# Designing a minibinder against phosphohistidine phosphatase SixA

The target is phosphohistidine phosphatase SixA from Ignavibacteria bacterium.

Target sequence: MNLYIVRHAHAENGGPDSERRLSQHGQEFMKEQIPKWKRSISNVDLILSSPYKRALETAEYIHKGFDVKHELIIEQSLQPIMNIPDLIITLSSFSVKNILVVGHMPDVAELTSLLVSSNNIELLFTPGTIAALEFKENISLYRGKLRFILNN

Starting binder sequence: MTREEFMEFLERMVEAGRKMTKEEFLKYFDEHKDELSPYDYEDVRRSMGKLYEYPGGFNLSRKQIDDLFELLWRQAERLKREAEERRRR

Backbone model:
């Protein structure tokens, strides 16, 4: 199975943190990146997003861009601070091949590191970064193959 | 609580969960909450309760038990860091 881990795109400053929207730059970034991601990602079966507005808006661009049939899932464990045990249990409950999650720094880097290696790996997730992990069967600690990381 | 004591606690809860409904398990878990720190209790309770949504439930392989332990142990450490940072603000 494949797991795609996305940090939300650039967001505006100000207001309640959970309500901060994507900036114009973040919106333009997502429009430009989706075609590029399609060169490396043929299909997405399921998208889960943090309930925070900036993550949800990022996920909406991806959902539309990949024409994902399943409705977008709002997943509380993806909000800051990510509940990694809850998230892994939730992801393991699905029997689809290609899952994408949208979250926040530093959580997405910590999740990616944990799935790839028993040793801490320092990973830079700039806004809109996507990491692609492959697992032979089920999501399992230290068993993820890092296929690629795309940032700009 | 040491890592060894937490693993032993986790293994007891997994064995209990195999025999119980979610409601029975959460009541049983709550009877043992004094063995956990306040940083552990609520997250461990919620995460283990979610296993009733997982195919196979509490019938976990050795690797799955080890992974669950690492996930829960590391999450407790993350929560301790956040609480410390909040106190500095």
């Amino acid at each position: 199975m494949n797991l795609y881990i996305v940090r939300h795109a650039h967001a505006e400053n100000g207001g309640p943190d959970s309500e901060r929207r994507l900036s114009q730059h973040g919106q333009e970034f997502m429009k430009e990146q989706i075609p590029k991601w399609k060169r490396s990602i043929s299909n997405v079966d399921l998208i889960l997003s943090s309930p925070y507005k900036r993550a949800l808006e990022t996920a909406e661009y991806i959902h539309k861009g990949f024409d994902v049939k399943h409705e977008l899932i709002i997943e509380q464990s993806l909000q800051p601070i990510m509940n990694i045990p809850d998230l892994i249990i939730t992801l393991s409950s699905f029997s689809v091949k290609n899952i994408l999650v949208v979250g926040h720094m530093p959580d997405v880097a910590e999740l990616t590191s944990l799935l790839v290696s028993s040793n801490n790996i320092e990973l830079l997730f700039t806004p809109g970064t996507i990491a692609a992990l492959e697992f032979k069967e089920n999501i399992s600690l230290y068993r993820g193959k890092l296929r690629f990381i795309l940032n700009n | 609580m040491t890592r060894e004591e937490f693993m032993e606690f986790l293994e007891r809860m997994v064995e209990a969960g195999r025999k119980m409904t979610k409601e029975e398990f959460l009541k049983y878990f709550d009877e043992h909450k004094d063995e956990l720190s306040p940083y552990d209790y609520e997250d461990v309770r919620r995460s283990m309760g979610k296993l009733y949504e997982y195919p196979g439930g509490f019938n976990l392989s050795r690797k799955q038990i080890d992974d669950l332990f690492e996930l829960l142990w590391r999450q407790a450490e993350r929560l301790k860091r956040e609480a410390e940072e909040r106190r500095r603000r």

All structures and changes in binding described here are computational predictions, not laboratory measurements.

## The binder's third and fourth helices

Q: What does Leu72→Gly, in helix 4, do to the starting binder?

A: It is predicted to weaken binding. Leu72 rests against the target's Pro85, which glycine hardly reaches. The likely cost is lost nonpolar packing, though glycine may also loosen the helix. The starting binder remains the working design, on which the next replacement is made.

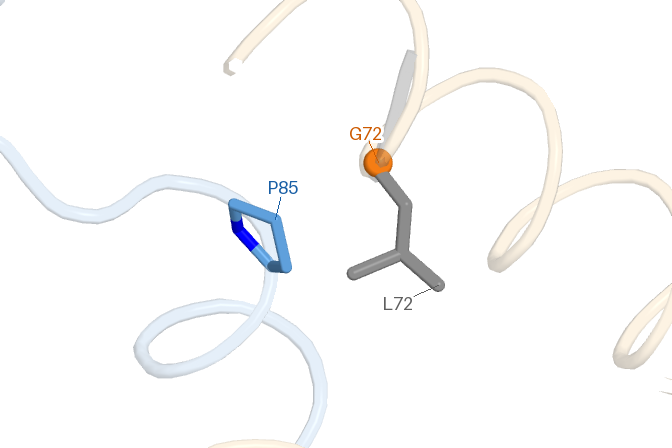
Leu72→Gly beside the target's Pro85, with the old side chain gray, the new one orange and target residues blue. Only one of the repeated predictions is pictured each time, with dashes for its possible hydrogen bonds; some don't hold up in repeat predictions, and the text doesn't count them.

Q: How does Arg78→Tyr, farther along helix 4, fare?

A: It scores below the working design and is dropped. Arg78 forms salt bridges with the target's Asp107 and Glu110, hydrogen-bonds to its Met82 backbone and lies against its Ile84. Tyrosine merely grazes the target's Ile81, while the binder's Glu82 loses its packing there. A neutral ring seems a poor substitute for a flexible, positive side chain facing acidic partners.

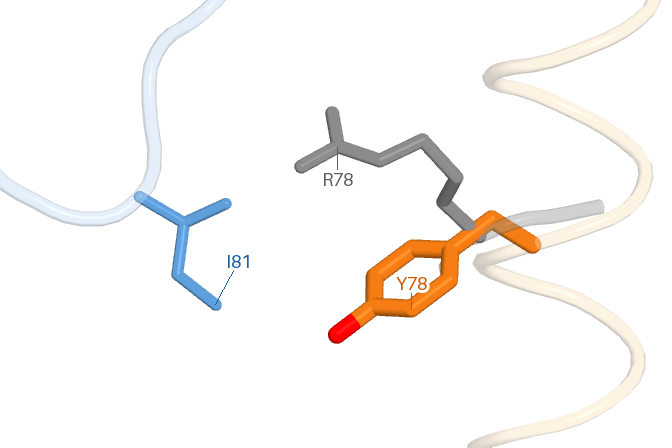
Arg78→Tyr near the target's Ile81, with the old binder laid onto the new pose.

Q: What follows from Lys50→Leu in helix 3?

A: Predicted binding is about the same. Leucine preserves lysine's packing against the target's Asp86 and Ile89 but cannot hydrogen-bond to its Thr90. The hydrocarbon part of the side chain may therefore matter more than the charged tip, although contacts also shift along helix 4. Lys50 stays.

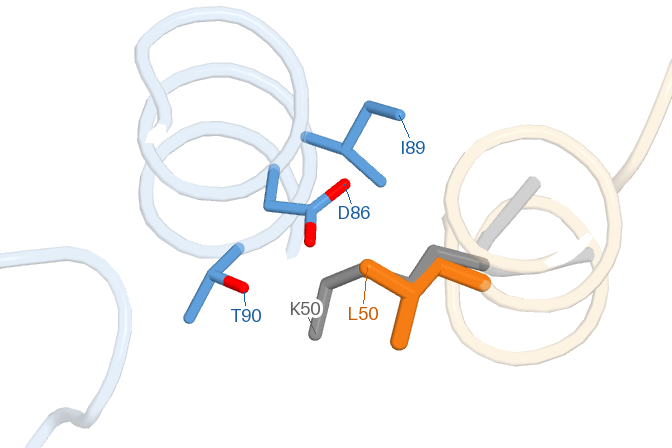
Lys50→Leu with the target's Asp86, Ile89 and Thr90.

Q: What if Pro55→Lys, in the loop after helix 3, is combined with Lys63→Glu and Gln75→Glu in helix 4?

A: There is a large predicted loss, and none is kept. Lys55 gives up proline's contact with the target's Ser93. Glu63 gains a salt bridge to the target's Arg143 but loses lysine's hydrogen bond to its Leu141 backbone.

Gln75 hydrogen-bonds to the target's backbone at Met82 and Ile84 and lies against its Asn83 and Pro85, whereas glutamate, lacking the amide donor, finds no lasting contact. The binder's Arg78 also loses its bonds to the target's Met82 and Asp107. These disruptions plausibly outweigh the new charge pair, but no single replacement can be blamed.

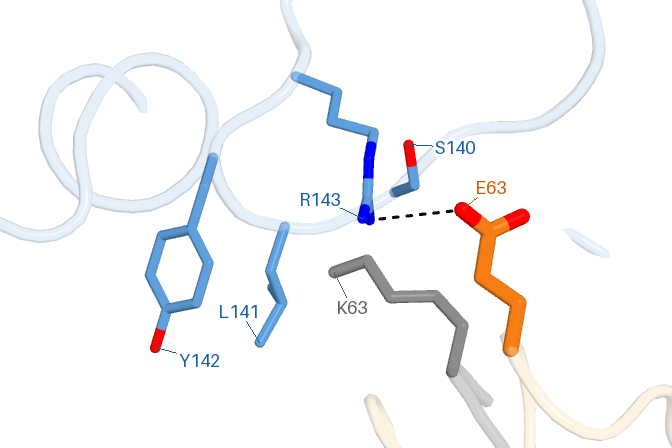
Lys63→Glu with the target's Ser140, Leu141, Tyr142 and Arg143.

## In and around the interface rim

Q: How do Asp34→Gly in helix 2, Asp43→Ile in helix 3 and Glu82→Leu in helix 4 perform together?

A: They are predicted to strengthen binding, and all three enter the working design. Position 34 has no stable target contact before or after, and Ile43 loses aspartate's faint touch on the target's Asn83. Leu82, like the glutamate before it, leans on the target's Ile81, and may suit that nonpolar neighbor better. The binder's Lys50 and Glu70 also gain packing against the target's Thr90 and Leu141, respectively. The credit belongs to the set, since no replacement is tested alone.

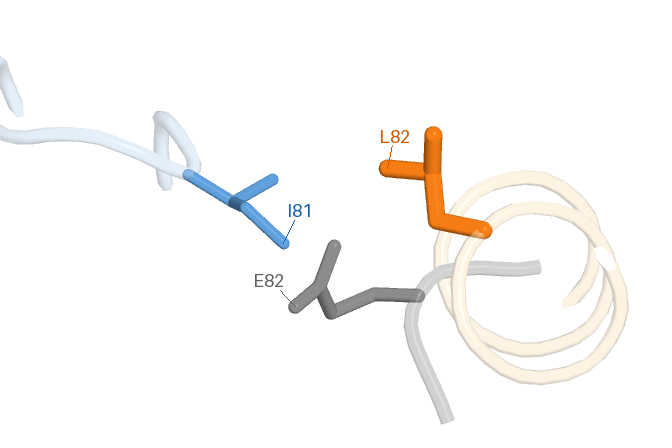
Glu82→Leu beside the target's Ile81.

Q: What is the effect of Ile65→Leu in helix 4?

A: Predicted affinity is essentially unchanged, so Ile65 stays. Neither side chain holds a contact with the target, and the two are chemically alike. New packing between the binder's Leu68 and the target's Ile89 brings no evident benefit.

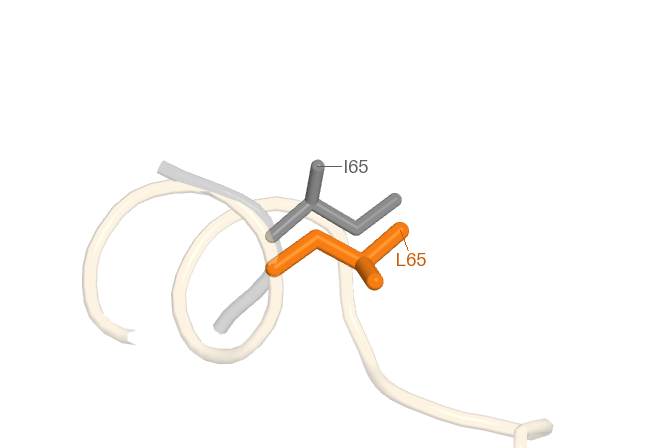
Ile65→Leu, with no target residue close enough to draw.

Q: Where does Leu79→Gly, in the same helix, leave the design?

A: Predicted affinity decreases, and Leu79 is retained. In the working design it sits against the target's Ile81, a contact glycine cannot maintain. Elsewhere, the binder's Lys50 gains salt bridges to the target's Glu75 and Asp86, while the binder's Ser47 loses its hydrogen bond to that aspartate. Uncovering Ile81, or softening the helix, probably accounts for the decline.

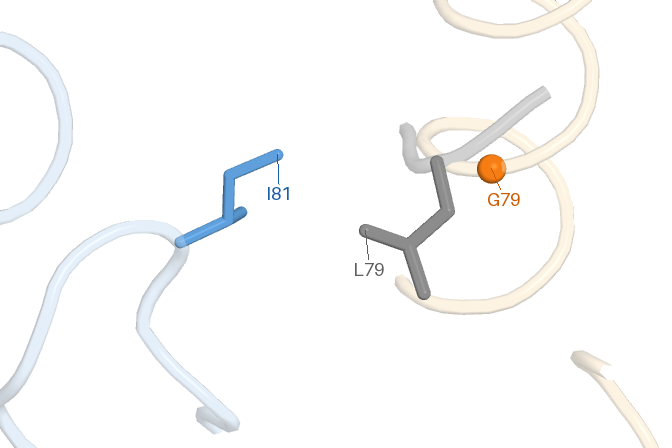
Leu79→Gly beside the target's Ile81.

## The nonpolar middle of the interface

Q: What happens with Leu71→Glu, midway along helix 4?

A: The design scores far below the working design and is discarded. Leu71 nestles among the target's Pro85, Ile88 and Leu141. With glutamate, the binder cannot be placed reliably, so there are no new contacts to interpret. Burying a charge among these nonpolar groups would be expected to cost a great deal.

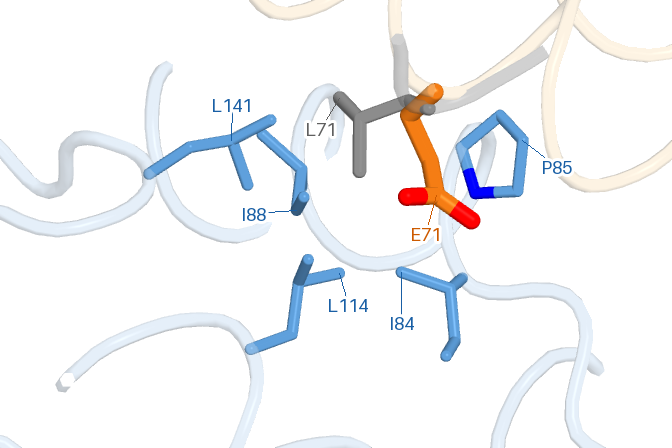
Leu71→Glu with the target's Ile84, Pro85, Ile88, Leu114 and Leu141.

Q: And Leu71→Gly?

A: This too is predicted to diminish binding sharply, so Leu71 stays. Glycine only brushes the target's Pro85 and Leu141 and no longer reaches its Ile88. Because it adds no charge, the two designs together suggest that this site needs nonpolar bulk.

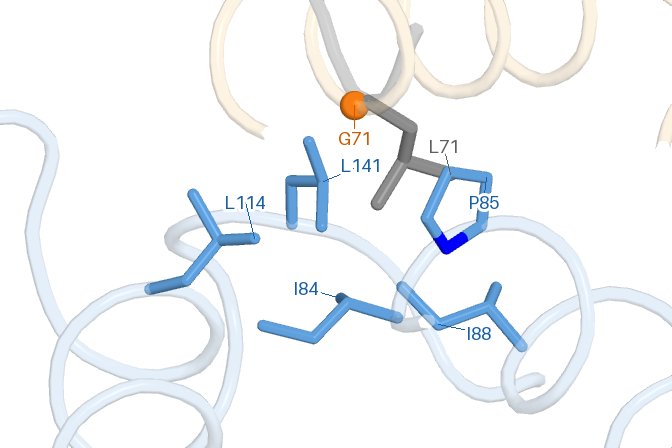
Leu71→Gly with the target's Ile84, Pro85, Ile88, Leu114 and Leu141.

Q: How does Leu51→Phe in helix 3 compare with the working design?

A: It brings a predicted loss and is set aside. Both side chains meet the target's Ile89, but with phenylalanine the binder's neighboring Lys50 stops packing against the target's Thr90. The larger ring may fit less comfortably, though the contacts offer only that hint.

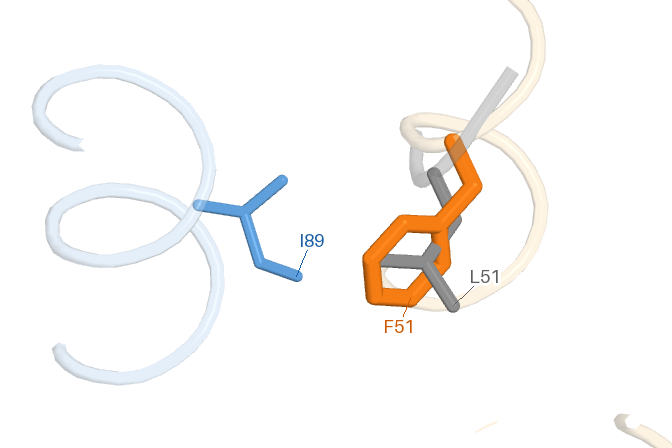
Leu51→Phe beside the target's Ile89.

## Polar positions around the binding face

Q: What comes of Asp40→Gln in helix 3?

A: Predicted affinity increases, and Gln40 joins the working design. Neither residue keeps a contact with the target. The binder's Leu68 gains packing against the target's Ile89, and the binder's Asp67 loses a hydrogen bond to the target's Ser140. That Leu68 contact also appears in designs that do not improve, so the contacts leave this gain unexplained.

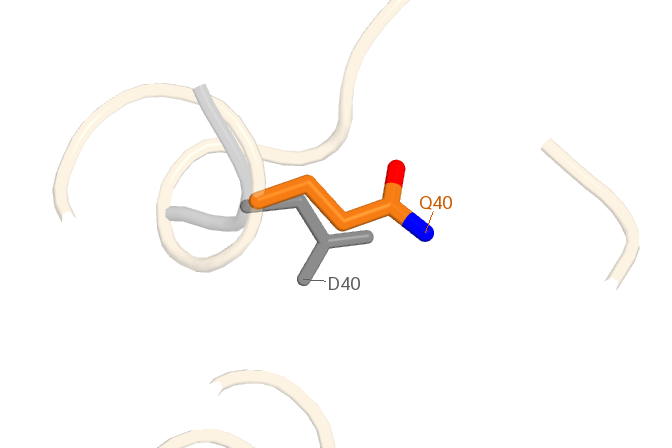
Asp40→Gln, with no target residue near enough to show.

Q: What does Arg78→Tyr do in this updated working design?

A: It is predicted to weaken binding greatly, and Arg78 is kept. This time tyrosine lies against the target's Ile81 and Glu110 and hydrogen-bonds to the side chain and backbone of its Asp107. Yet arginine's salt bridges and its bond to the target's Met82 backbone are gone. Among other shifts, the binder's Tyr54 and Lys63 lose hydrogen bonds. Both tyrosine designs suggest that neutral contacts do not make up for arginine's charge pairing.

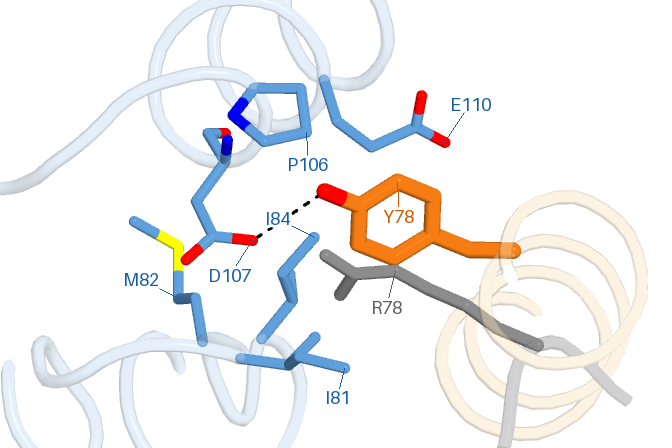
Arg78→Tyr with the target's Ile81, Met82, Ile84, Pro106, Asp107 and Glu110.

Q: What is the result of Gln75→Asn in helix 4?

A: Predicted affinity decreases steeply, so Gln75 remains. Asparagine still packs against the target's Pro85 but loses the hydrogen bond to its Met82 backbone. Other contacts rearrange too: the binder's Arg74 gains a backbone hydrogen bond to the target's Ser118, while the binder's Lys63 loses its bond to the target's Leu141. Asparagine carries the same amide on a chain one carbon shorter, which suggests that reach matters here.

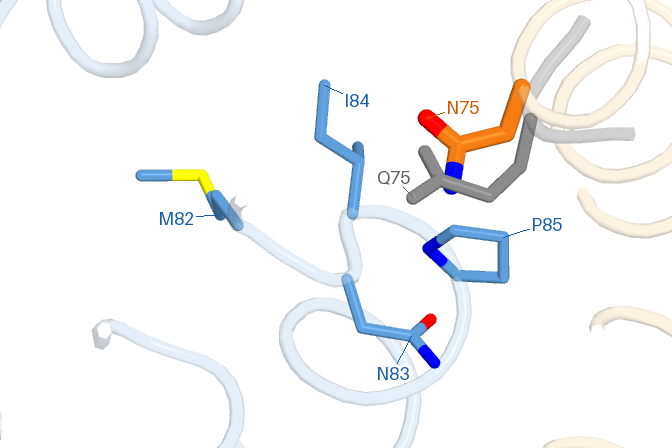
Gln75→Asn with the target's Met82, Asn83, Ile84 and Pro85.

Q: How does the design respond to Lys63→Val, early in helix 4?

A: It scores about level with the working design, which keeps Lys63. Lysine hydrogen-bonds to the target's Leu141 backbone but also rests against its Arg143, bringing positive charges together. Valine makes no lasting target contact. Losing the bond and relieving the repulsion may roughly cancel.

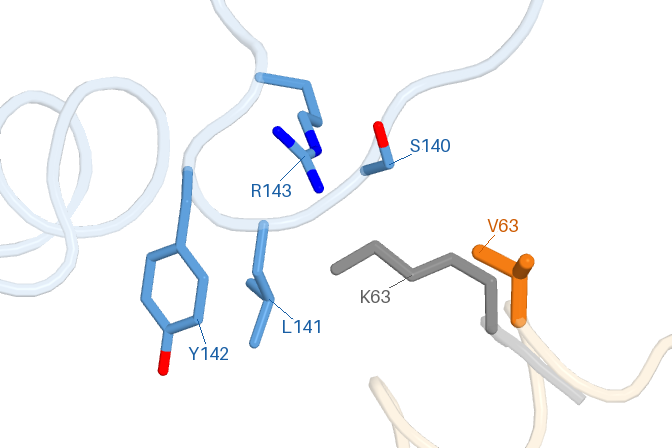
Lys63→Val with the target's Ser140, Leu141, Tyr142 and Arg143.

Q: What do Ile43→Val in helix 3, Tyr54→Arg in the following loop and Gln75→Leu in helix 4 do together?

A: They produce a large predicted loss and are not adopted. In the working design, Ile43 only skims the target's Asn83 and Pro85. Tyr54 lies against the target's Ile89 and Ser93 and hydrogen-bonds to its Thr90, while Gln75 bonds to its Met82 backbone. The new complex is too uncertain for its contacts to be read. Leucine cannot supply glutamine's hydrogen bond, which fits the earlier results at position 75, but the other replacements could also contribute.

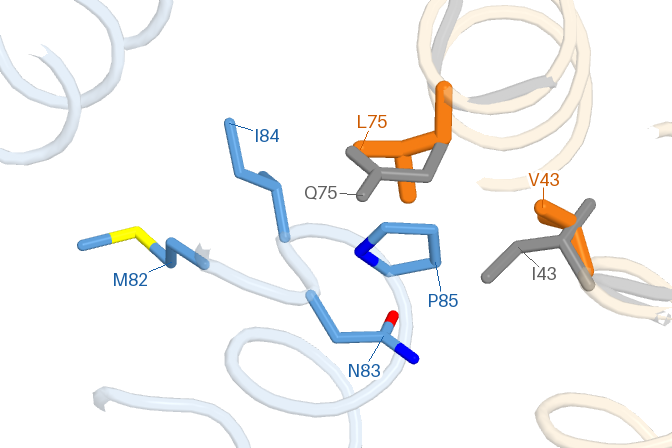
Gln75→Leu and Ile43→Val, laid onto the earlier design's pose, with the target's Met82, Asn83, Ile84 and Pro85.

## The whole interface

The best design carries Asp34→Gly, Asp40→Gln, Asp43→Ile and Glu82→Leu. It scores above the starting binder, and its interface is predicted with confidence.

Final sequence: MTREEFMEFLERMVEAGRKMTKEEFLKYFDEHKGELSPYQYEIVRRSMGKLYEYPGGFNLSRKQIDDLFELLWRQAERLKRLAEERRRR

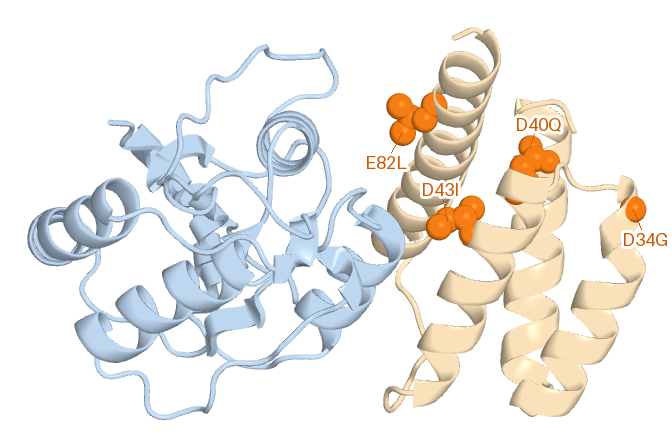
The final complex, with the target pale blue, the binder pale orange and the side chains that differ from the start as orange spheres.

The predictions favor an interface carried largely by the binder's helix 4. Leu71 supplies nonpolar bulk against the target's Pro85, Ile88 and Leu141, with Leu72 also covering that proline and Leu79 and Leu82 meeting the target's Ile81. Binder position 75 favors an amide long enough to reach the target's Met82 backbone, and position 78 favors arginine facing the target's Asp107 and Glu110.

On helix 3, leucine is preferred to phenylalanine at position 51, while position 50 accepts lysine or leucine. Positions 63 and 65 on helix 4 also tolerate the replacements tried. Both predicted gains remove acidic binder residues at or beyond the rim, although charge is not isolated as the cause. The predictions argue against glycine at binder positions 71, 72 or 79, an acid at 71, a shorter amide at 75 and tyrosine at 78.